# Fitting an antibody to an archaeal Sm-like protein

The surface this antibody covers is a patch of beta strands and a short loop, where charged side chains sit beside leucines and exposed backbone. It belongs to the target, a putative snRNP Sm-like protein from Archaea. All structures and binding outcomes here are computed predictions, not measurements.

Target sequence: MMNANVNFTQERPFDLLNKSIGKQVLVRLKNNLSIRGKITSFDAHMNIVMDGAEELDSSGELKAKLGIILLRGGNIIFVSPT

Starting antibody Fv: VH: QVQLQESGPGLVKPSETLSLTCTVSGFSVSDDYSHWVRQAPGKGLEWLGVISPSEYKSYNTPFTSRLTISVDTSKNQFSLKLSSVTAADTAVYYCARSNNNSDWHWGQGTLVTVSS VL: EIVLTQSPDFQSVTPKEKVTITCRASQSVNINLHWYQQKPDQSPKLLIKHAKTLLSGIPSRFSGSGSGTDFTLTINSLEAEDAATYYCQQDKKFPDTFGQGTKLEIK

Predicted structure:
């Protein structure tokens, strides 16, 4: 099985997160809640710092304003740009 | 520096729609939380709803079927529509702003009377 | 919904006495509990945010305490201009809610 090489424009998983820095994303958590906010940074474990974060319920209704938070990577199901 | 001012009709007929606008300065409606709160004569404060900077909404449970909050970023305004009003909706209506540090600012309020 | 219950509903107080108003939340609001003063025909005036933080221009006789579910507003030496209705407010979770109010009158 061939490895991807450096010269291909193959997007790595963290390239998606890098492109999203400074932009709004939707994060789905294991407890079925969603967090929307601006990614400001992340690390190799997918711990994500968000600004202006808002907690949404499953119907998309605003539940809480969270402000600046750190989301633990282990709680994340997916991150959706836009 | 932050200022909010309610505007709209002071008299509304029963069954019609109450419509108010809040004009703001010193902040952008796209940066902060925009709230409506009311107070019936001689009664306490009642939170009606909010629209977030990302335009997500939360309405107080009794108003979910009748209340619409909207924003006009080009005019730096946000609005309230409350449908099917009755005399029970007679109140002073306040617009208010908050941020993630609980810095709250209020308009001076406008009395809306629901009467035939 | 987080219900805020104030006590007492009404209090008639002699000037210079200490006044204590309590606010109990039906579930924890951490420190997202704020205190307002409202005089007739005026909008609510924020006195204290985050349970304990006194706003600029508010007299030092006002103080707040508590966290979680039990909160207290104290006026250490009541003055005549303190006659008003006082409300607690939580903004931890939507819907935001207010206590039912405490009316203070001067004897």
């Amino acid at each position: 099985m061939m490895n991807a090489n450096v010269n291909f424009t193959q997007e790595r998983p963290f390239d998606l997160l890098n492109k999203s820095i400074g932009k709004q994303v939707l994060v789905r958590l294991k407890n079925n809640l969603s967090i929307r906010g601006k990614i400001t940074s992340f690390d190799a474990h997918m711990n994500i710092v968000m600004d202006g974060a808002e907690e949404l319920d499953s119907s998309g209704e605003l539940k809480a304003k969270l402000g600046i938070i750190l989301l633990r990577g282990g709680n994340i199901i997916f991150v959706s740009p836009t | 520096q932050v200022q909010l001012q309610e505007s709209g009709p002071g008299l509304v007929k029963p069954s019609e729609t109450l419509s108010l606008t809040c004009t703001v300065s010193g902040f952008s409606v796209s940066d902060d939380y925009s709230h409506w709160v009311r107070q019936a004569p001689g009664k306490g404060l009642e939170w009606l709803g909010v629209i977030s900077p990302s335009e997500y909404k939360s309405y107080n449970t009794p108003f979910t079927s009748r209340l619409t909050i909207s924003v006009d970023t080009s005019k730096n305004q946000f609005s309230l529509k409350l449908s099917s009003v009755t005399a029970a909706d007679t109140a002073v209506y306040y617009c208010a702003r908050s941020n993630n540090n609980s810095d709250w600012h209020w308009g001076q309020g406008t009395l809306v009377t629901v009467s035939s | 919904e987080i219900v805020l219950t104030q006590s007492p509903d009404f209090q008639s107080v002699t000037p210079k006495e200490k006044v204590t108003i309590t606010c109990r939340a039906s579930q924890s609001v951490n420190i997202n509990l704020h205190w307002y003063q409202q005089k007739p025909d005026q909008s609510p005036k924020l006195l204290i945010k985050h349970a304990k933080t006194l706003l600029s221009g508010i007299p030092s006789r006002f103080s707040g305490s508590g966290s979680g579910t039990d909160f207290t507003l104290t006026i250490n030496s009541l003055e005549a201009e303190d006659a008003a209705t006082y409300y607690c407010q939580q903004d931890k979770k939507f819907p935001d809610t207010f206590g039912q109010g405490t009316k203070l009158e001067i004897k």

Numbering runs sequentially along each chain instead of following an antibody scheme. Antibody residues are marked heavy or light, and all others belong to the target.

## Light D91R

Light D91, in CDR-L3, forms a salt bridge with target K65. True or false: with arginine here, predicted binding stays about equal to that of the start?

Result: False; the candidate is predicted to bind worse and is dropped. It cannot be placed on the target with confidence, but a positive charge facing K65 probably turns attraction into repulsion.

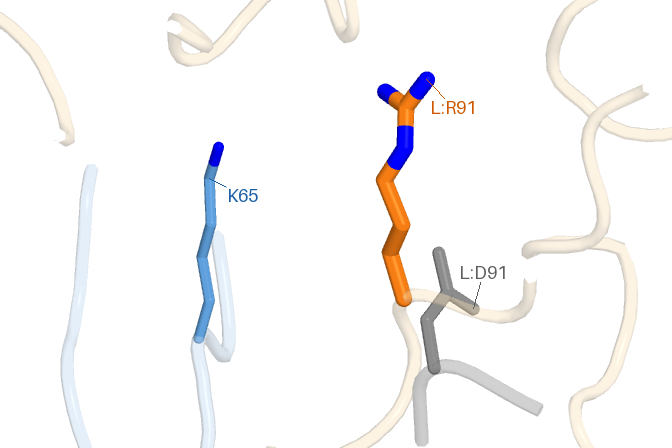
Light D91R near target K65, with the old side chain gray, the new one orange and the target blue. The close-ups each come from a single predicted structure, whose polar contacts are dashed; the discussion ignores those that don't recur across predictions.

## Light F94N

Light F94, in CDR-L3, lies against target L62, K63, A64 and K65, and shares a backbone hydrogen bond with K63. Would asparagine tighten or loosen the modelled grip?

Result: Loosen it greatly, so phenylalanine stays. No reliable arrangement emerges. A small polar amide likely cannot replace the ring's broad contact.

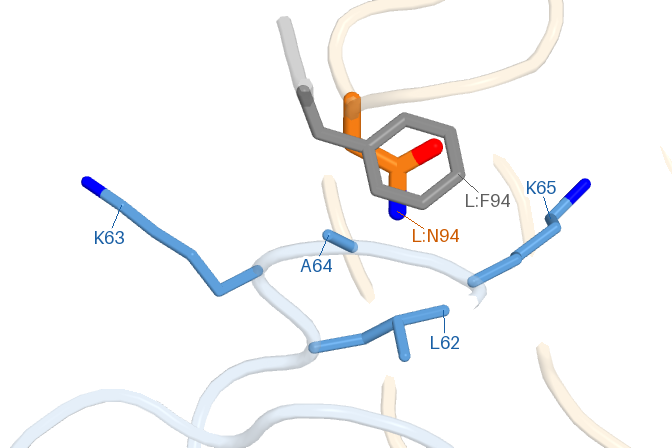
Light F94N beside target L62, K63, A64 and K65.

## Heavy S58G

Heavy S58, in CDR-H2, only grazes target E61 and L62. Does predicted binding rise with glycine?

Result: No, it falls, and serine is kept. Glycine grazes the same residues, so the contacts do not explain the drop. Added backbone flexibility is one possibility.

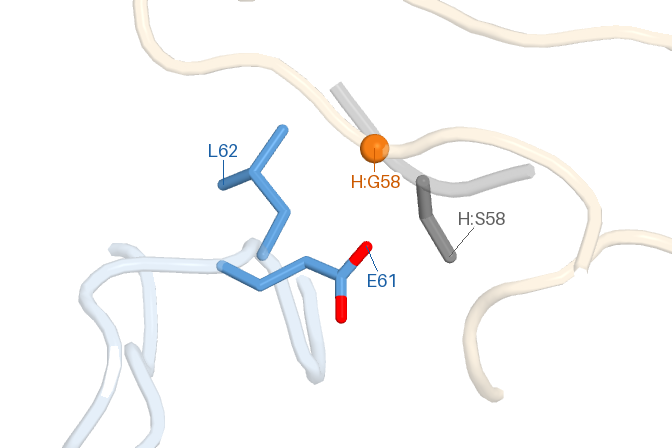
Heavy S58G beside target E61 and L62.

## Heavy S98R

Heavy S98, in CDR-H3, makes faint contact with target K65. True or false: arginine would favor predicted binding relative to the best design so far?

Result: False; it is predicted to disfavor binding strongly and is discarded. The complex is too uncertain to inspect, though a long, positive side chain may crowd the loop or repel K65.

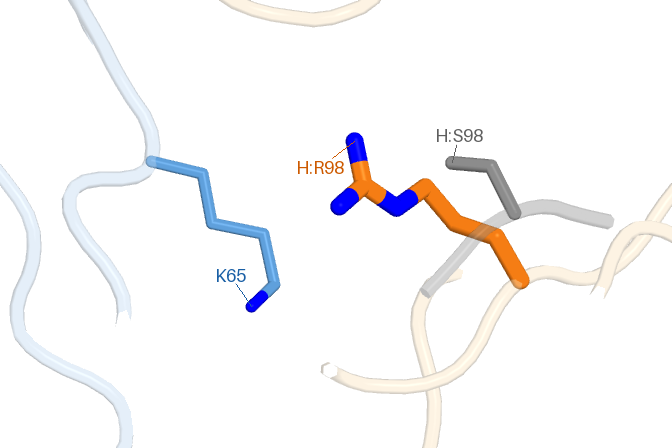
Heavy S98R near target K65.

## Heavy N100Q

Heavy N100, also in CDR-H3, just reaches target G52 and K65. Does glutamine make this a better predicted binder?

Result: Yes, and the candidate becomes the best design so far. Glutamine settles against G52 and K65 and hydrogen-bonds to the G52 backbone. Its extra methylene probably brings the same amide chemistry within reach of the strand.

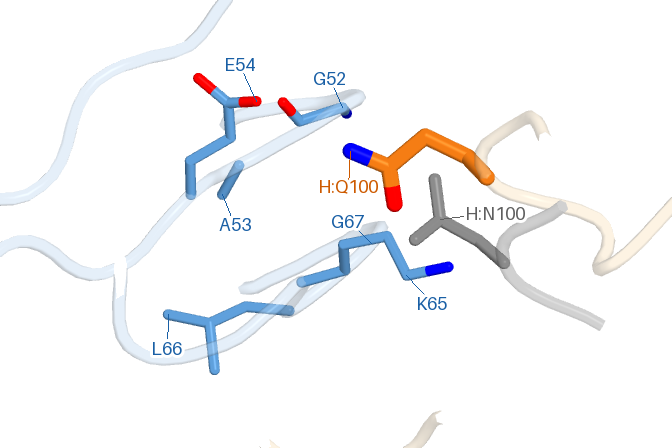
Heavy N100Q among target G52, A53, E54, K65, L66 and G67.

## Heavy S54M

Heavy S54, in CDR-H2, rests against target R36 and hydrogen-bonds to it. Is it true that the methionine candidate and the best design so far are predicted to bind about equally?

Result: True, and the swap is not carried forward. Methionine touches R36 without the hydrogen bond, while heavy Y33 loses its packing against E54. The bond to R36 appears dispensable.

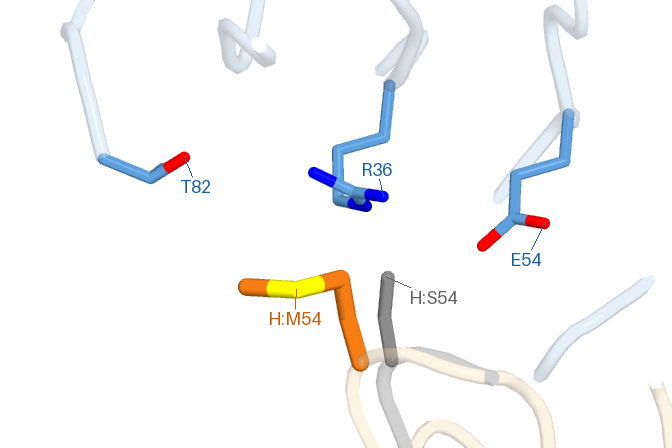
Heavy S54M with target R36, E54 and T82.

## Heavy Y33T

Heavy Y33, in CDR-H1, hydrogen-bonds to target E54 and nestles against E54, L62 and K65. Would threonine tighten or loosen the predicted hold?

Result: Loosen it sharply, so tyrosine remains. The prediction gives no dependable placement. Threonine has a hydroxyl too, but is probably too short to reach E54 or fill the ring's space.

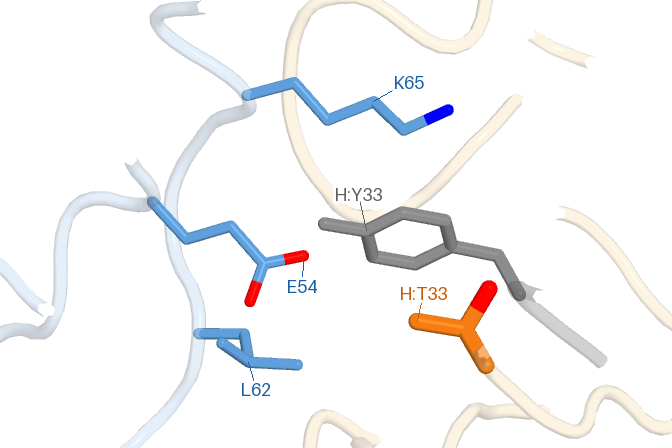
Heavy Y33T with target E54, L62 and K65.

## Heavy Y33H

Heavy Y33 offers both a hydrogen bond to E54 and a ring against E54, L62 and K65. Does computed binding rise with histidine in its place?

Result: No, it falls, and the swap is set aside. Histidine keeps the hydrogen bond but not the packing. Light K92 gains hydrogen bonding to the K65 backbone, while heavy Q100 eases away from K65 and light F94 from A64. The bond to E54 seems insufficient without tyrosine's larger surface.

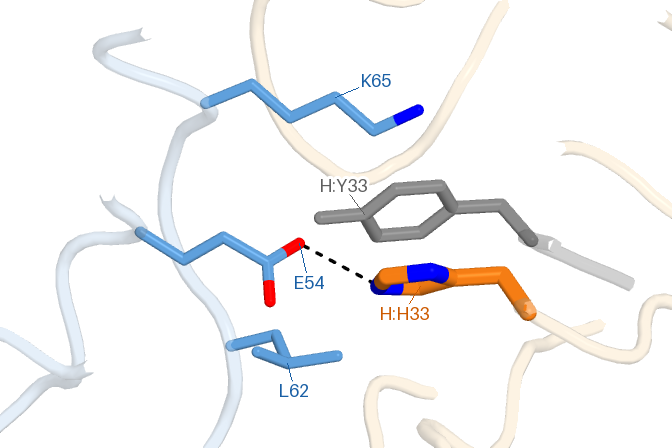
Heavy Y33H with target E54, L62 and K65.

## Heavy S52Y

In the best design so far, heavy S52 of CDR-H2 only brushes target E54 and L62. True or false: tyrosine would favor modelled binding?

Result: False; modelled binding is far worse, and serine stays. No trustworthy complex is found. The position may simply lack room for a ring, since light contact need not mean empty space.

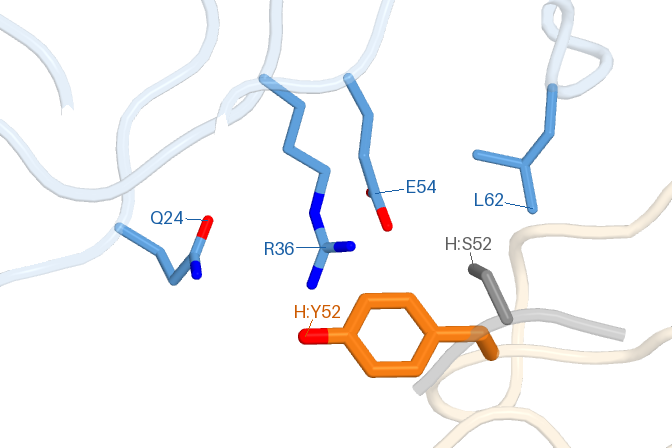
Heavy S52Y with target Q24, R36, E54 and L62.

## Heavy Y56A

Heavy Y56, in CDR-H2, leans on target R36, L56 and L62. Is the antibody expected to be a better binder with alanine here?

Result: Yes, and heavy N100Q/Y56A is now the best design so far. Alanine retains only the L62 contact, but heavy S52 and heavy S54 both gain hydrogen bonds to E54, even as heavy Y33 stops pressing on that residue. Removing the ring plausibly lets the loop bring its hydroxyls closer to the carboxylate.

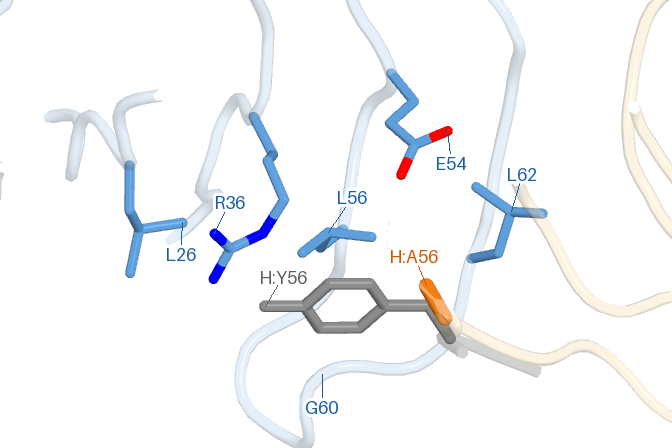
Heavy Y56A with target L26, R36, E54, L56, G60 and L62.

## Light F94N, revisited

Light F94 still spans target L62 through K65, with its backbone bonded to K63. True or false: in this new background, the asparagine candidate is predicted to bind about as well as the best design so far?

Result: False; predicted binding is worse, and the swap is dropped. Asparagine keeps the backbone bond and adds a hydrogen bond to the L62 backbone, but lies snugly against K63 alone. Heavy S58 bonds to E61 and heavy Y33 regains packing with E54, while heavy S52 loses its E54 bond. The gains apparently do not repay the lost ring.

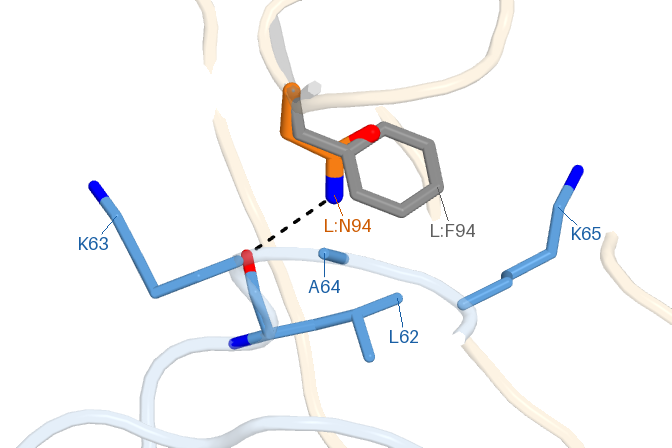
Light F94N alongside target L62, K63, A64 and K65.

## Light K93Q

Light K93, in CDR-L3, has only glancing contact with target K63. Would glutamine tighten or loosen the predicted grip?

Result: Neither, likely, so lysine is retained. Glutamine skims K63 and A64, and heavy S52 moves against L62. Neither side chain seems to contribute much here.

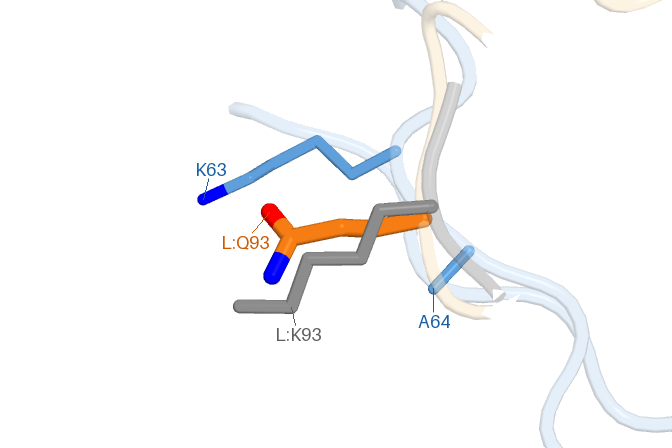
Light K93Q near target K63 and A64.

## Light L55M

Light L55, in CDR-L2, has no consistent contact with the target. Does predicted binding rise with methionine?

Result: No, it stays about flat, and the swap is left behind. Methionine finds no lasting partner either, although heavy S52 again meets L62. The position is probably too remote for so mild a change to matter.

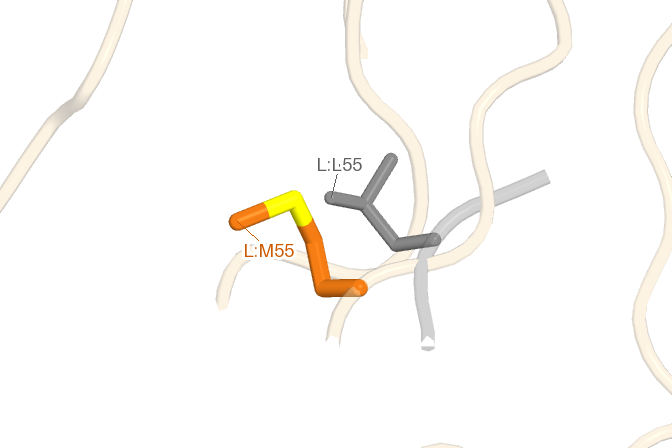
Light L55M, with no target residue close enough to draw.

## Light F94K

The contact between light F94 and target L62 through K65 combines side-chain packing with a backbone bond. True or false: lysine here would favor computed binding?

Result: False; computed binding drops steeply, and phenylalanine is kept. Lysine preserves the K63 bond but covers only L62 and K63. Heavy Q100 loses its K65 packing and a bond to the A53 backbone, and heavy S52 loses its E54 bond. New hydrogen bonds to K65 from heavy S102 and light K92, plus heavy Y33 packing against E54, do not compensate. A flexible cation is likely a poor substitute for a flat ring among target lysines.

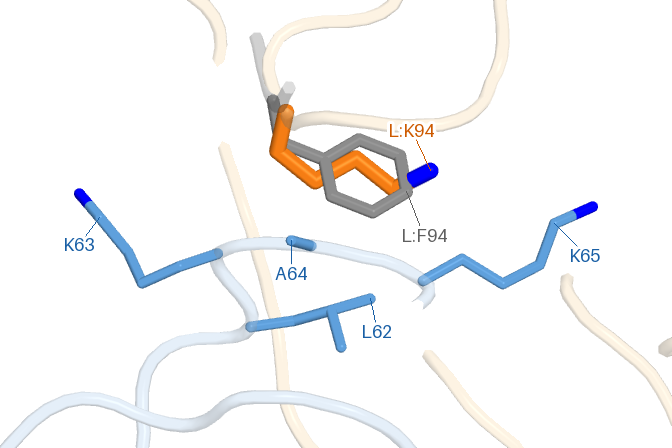
Light F94K beside target L62, K63, A64 and K65.

## Light F94D

The stretch under light F94 includes the positively charged K63 and K65. Does aspartate make the antibody a better predicted binder?

Result: No, a far worse one, and it is discarded. Its position on the target is unresolved. Together with asparagine and lysine, it suggests that this site needs broad nonpolar contact, which neither charge supplies.

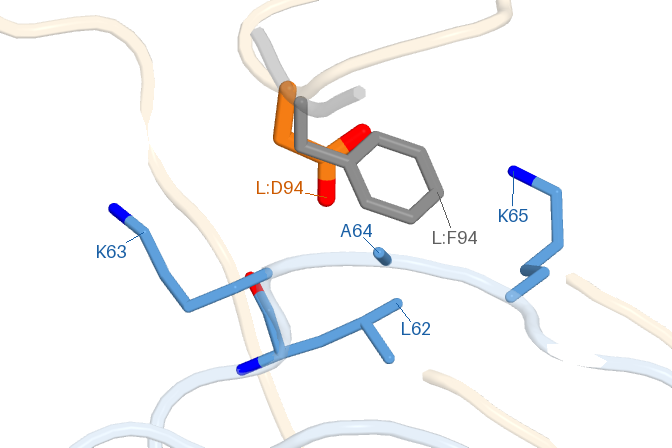
Light F94D beside target L62, K63, A64 and K65.

## Light K93R

Light K93 hardly engages the target, just brushing K63. Is it true that an arginine candidate and the best design so far are predicted to bind about equally?

Result: False; the candidate is predicted to bind better and becomes the best design so far. Arginine forms a salt bridge with E55 and rests on A64. Since lysine has the same charge and glutamine makes little difference, the gain probably comes from the reach and shape of the guanidinium group.

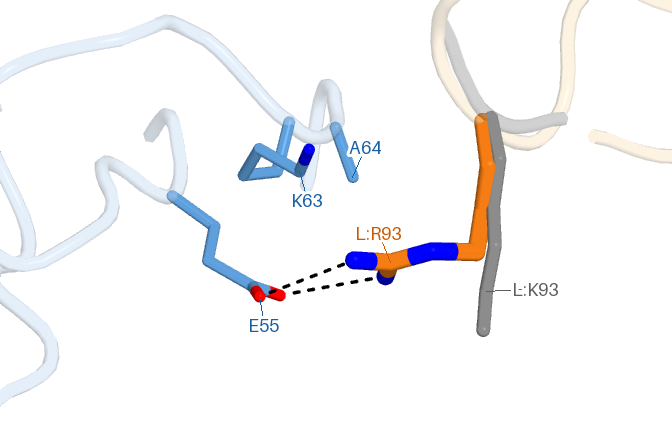
Light K93R with target E55, K63 and A64.

## Heavy Y33Q

Heavy Y33 now hydrogen-bonds to target E54 and sits against L62 and K65. Would glutamine tighten or loosen the modelled hold?

Result: Loosen it greatly, so tyrosine stays. Glutamine keeps the E54 bond but none of the packing. Heavy S52 and heavy S54 lose their bonds to E54, and heavy Q100 loses its close fit with K65. The ring may help organize neighboring contacts as well as make its own.

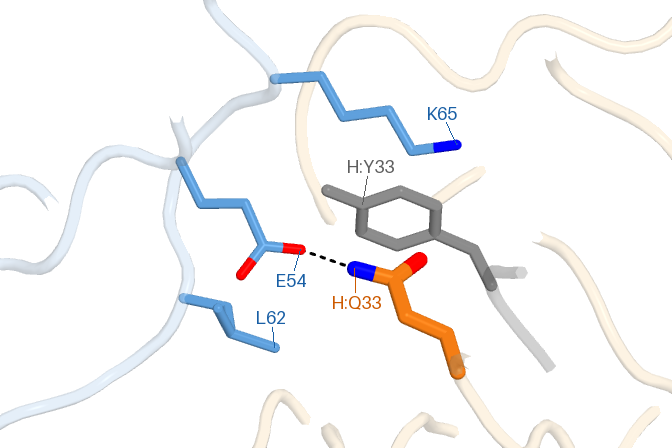
Heavy Y33Q with target E54, L62 and K65.

## Heavy N100Q/Y56A with light K93R

The best design overall carries these three swaps. It is predicted to bind far better than the start, with moderate confidence in the modelled interface.

Final sequence: VH: QVQLQESGPGLVKPSETLSLTCTVSGFSVSDDYSHWVRQAPGKGLEWLGVISPSEAKSYNTPFTSRLTISVDTSKNQFSLKLSSVTAADTAVYYCARSNQNSDWHWGQGTLVTVSS VL: EIVLTQSPDFQSVTPKEKVTITCRASQSVNINLHWYQQKPDQSPKLLIKHAKTLLSGIPSRFSGSGSGTDFTLTINSLEAEDAATYYCQQDKRFPDTFGQGTKLEIK

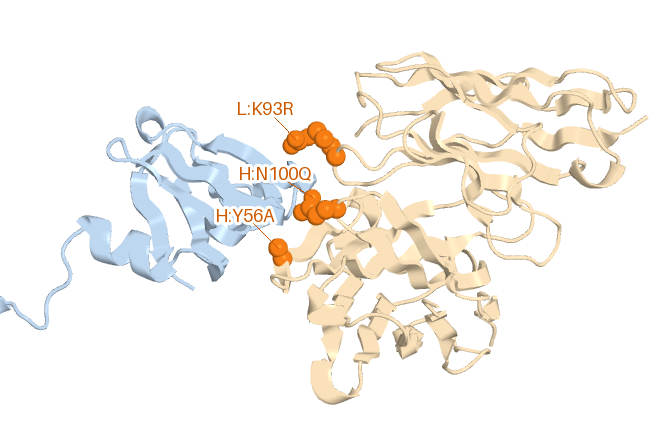
The whole final complex, with the target pale blue, the antibody pale orange and side chains that differ from the start as orange spheres.

## What this target wants from a binder

The predictions favor large aromatic side chains over the target stretch from L62 to K65: phenylalanine at light 94, and tyrosine at heavy 33, where it also bonds to E54. Backbone hydrogen bonds from heavy K57 to L62 and from light F94 to K63 accompany this packing.

Around that core, they favor polar groups with suitable reach. These are aspartate at light 91 for K65, arginine at light 93 for E55, and glutamine at heavy 100, which in the final model bonds to the backbone of A53 and G67. In CDR-H2, they favor serine at heavy 52 and a small residue at heavy 56, an arrangement that appears to let heavy S52 and heavy S54 engage E54. Methionine at heavy 54 or light 55 makes little predicted difference in the backgrounds tried.

The predictions argue against replacing either core aromatic with a smaller polar or charged side chain, even when a hydrogen bond survives. They also disfavor arginine near K65 at light 91 or heavy 98, a bulky ring at heavy 52, and glycine at heavy 58.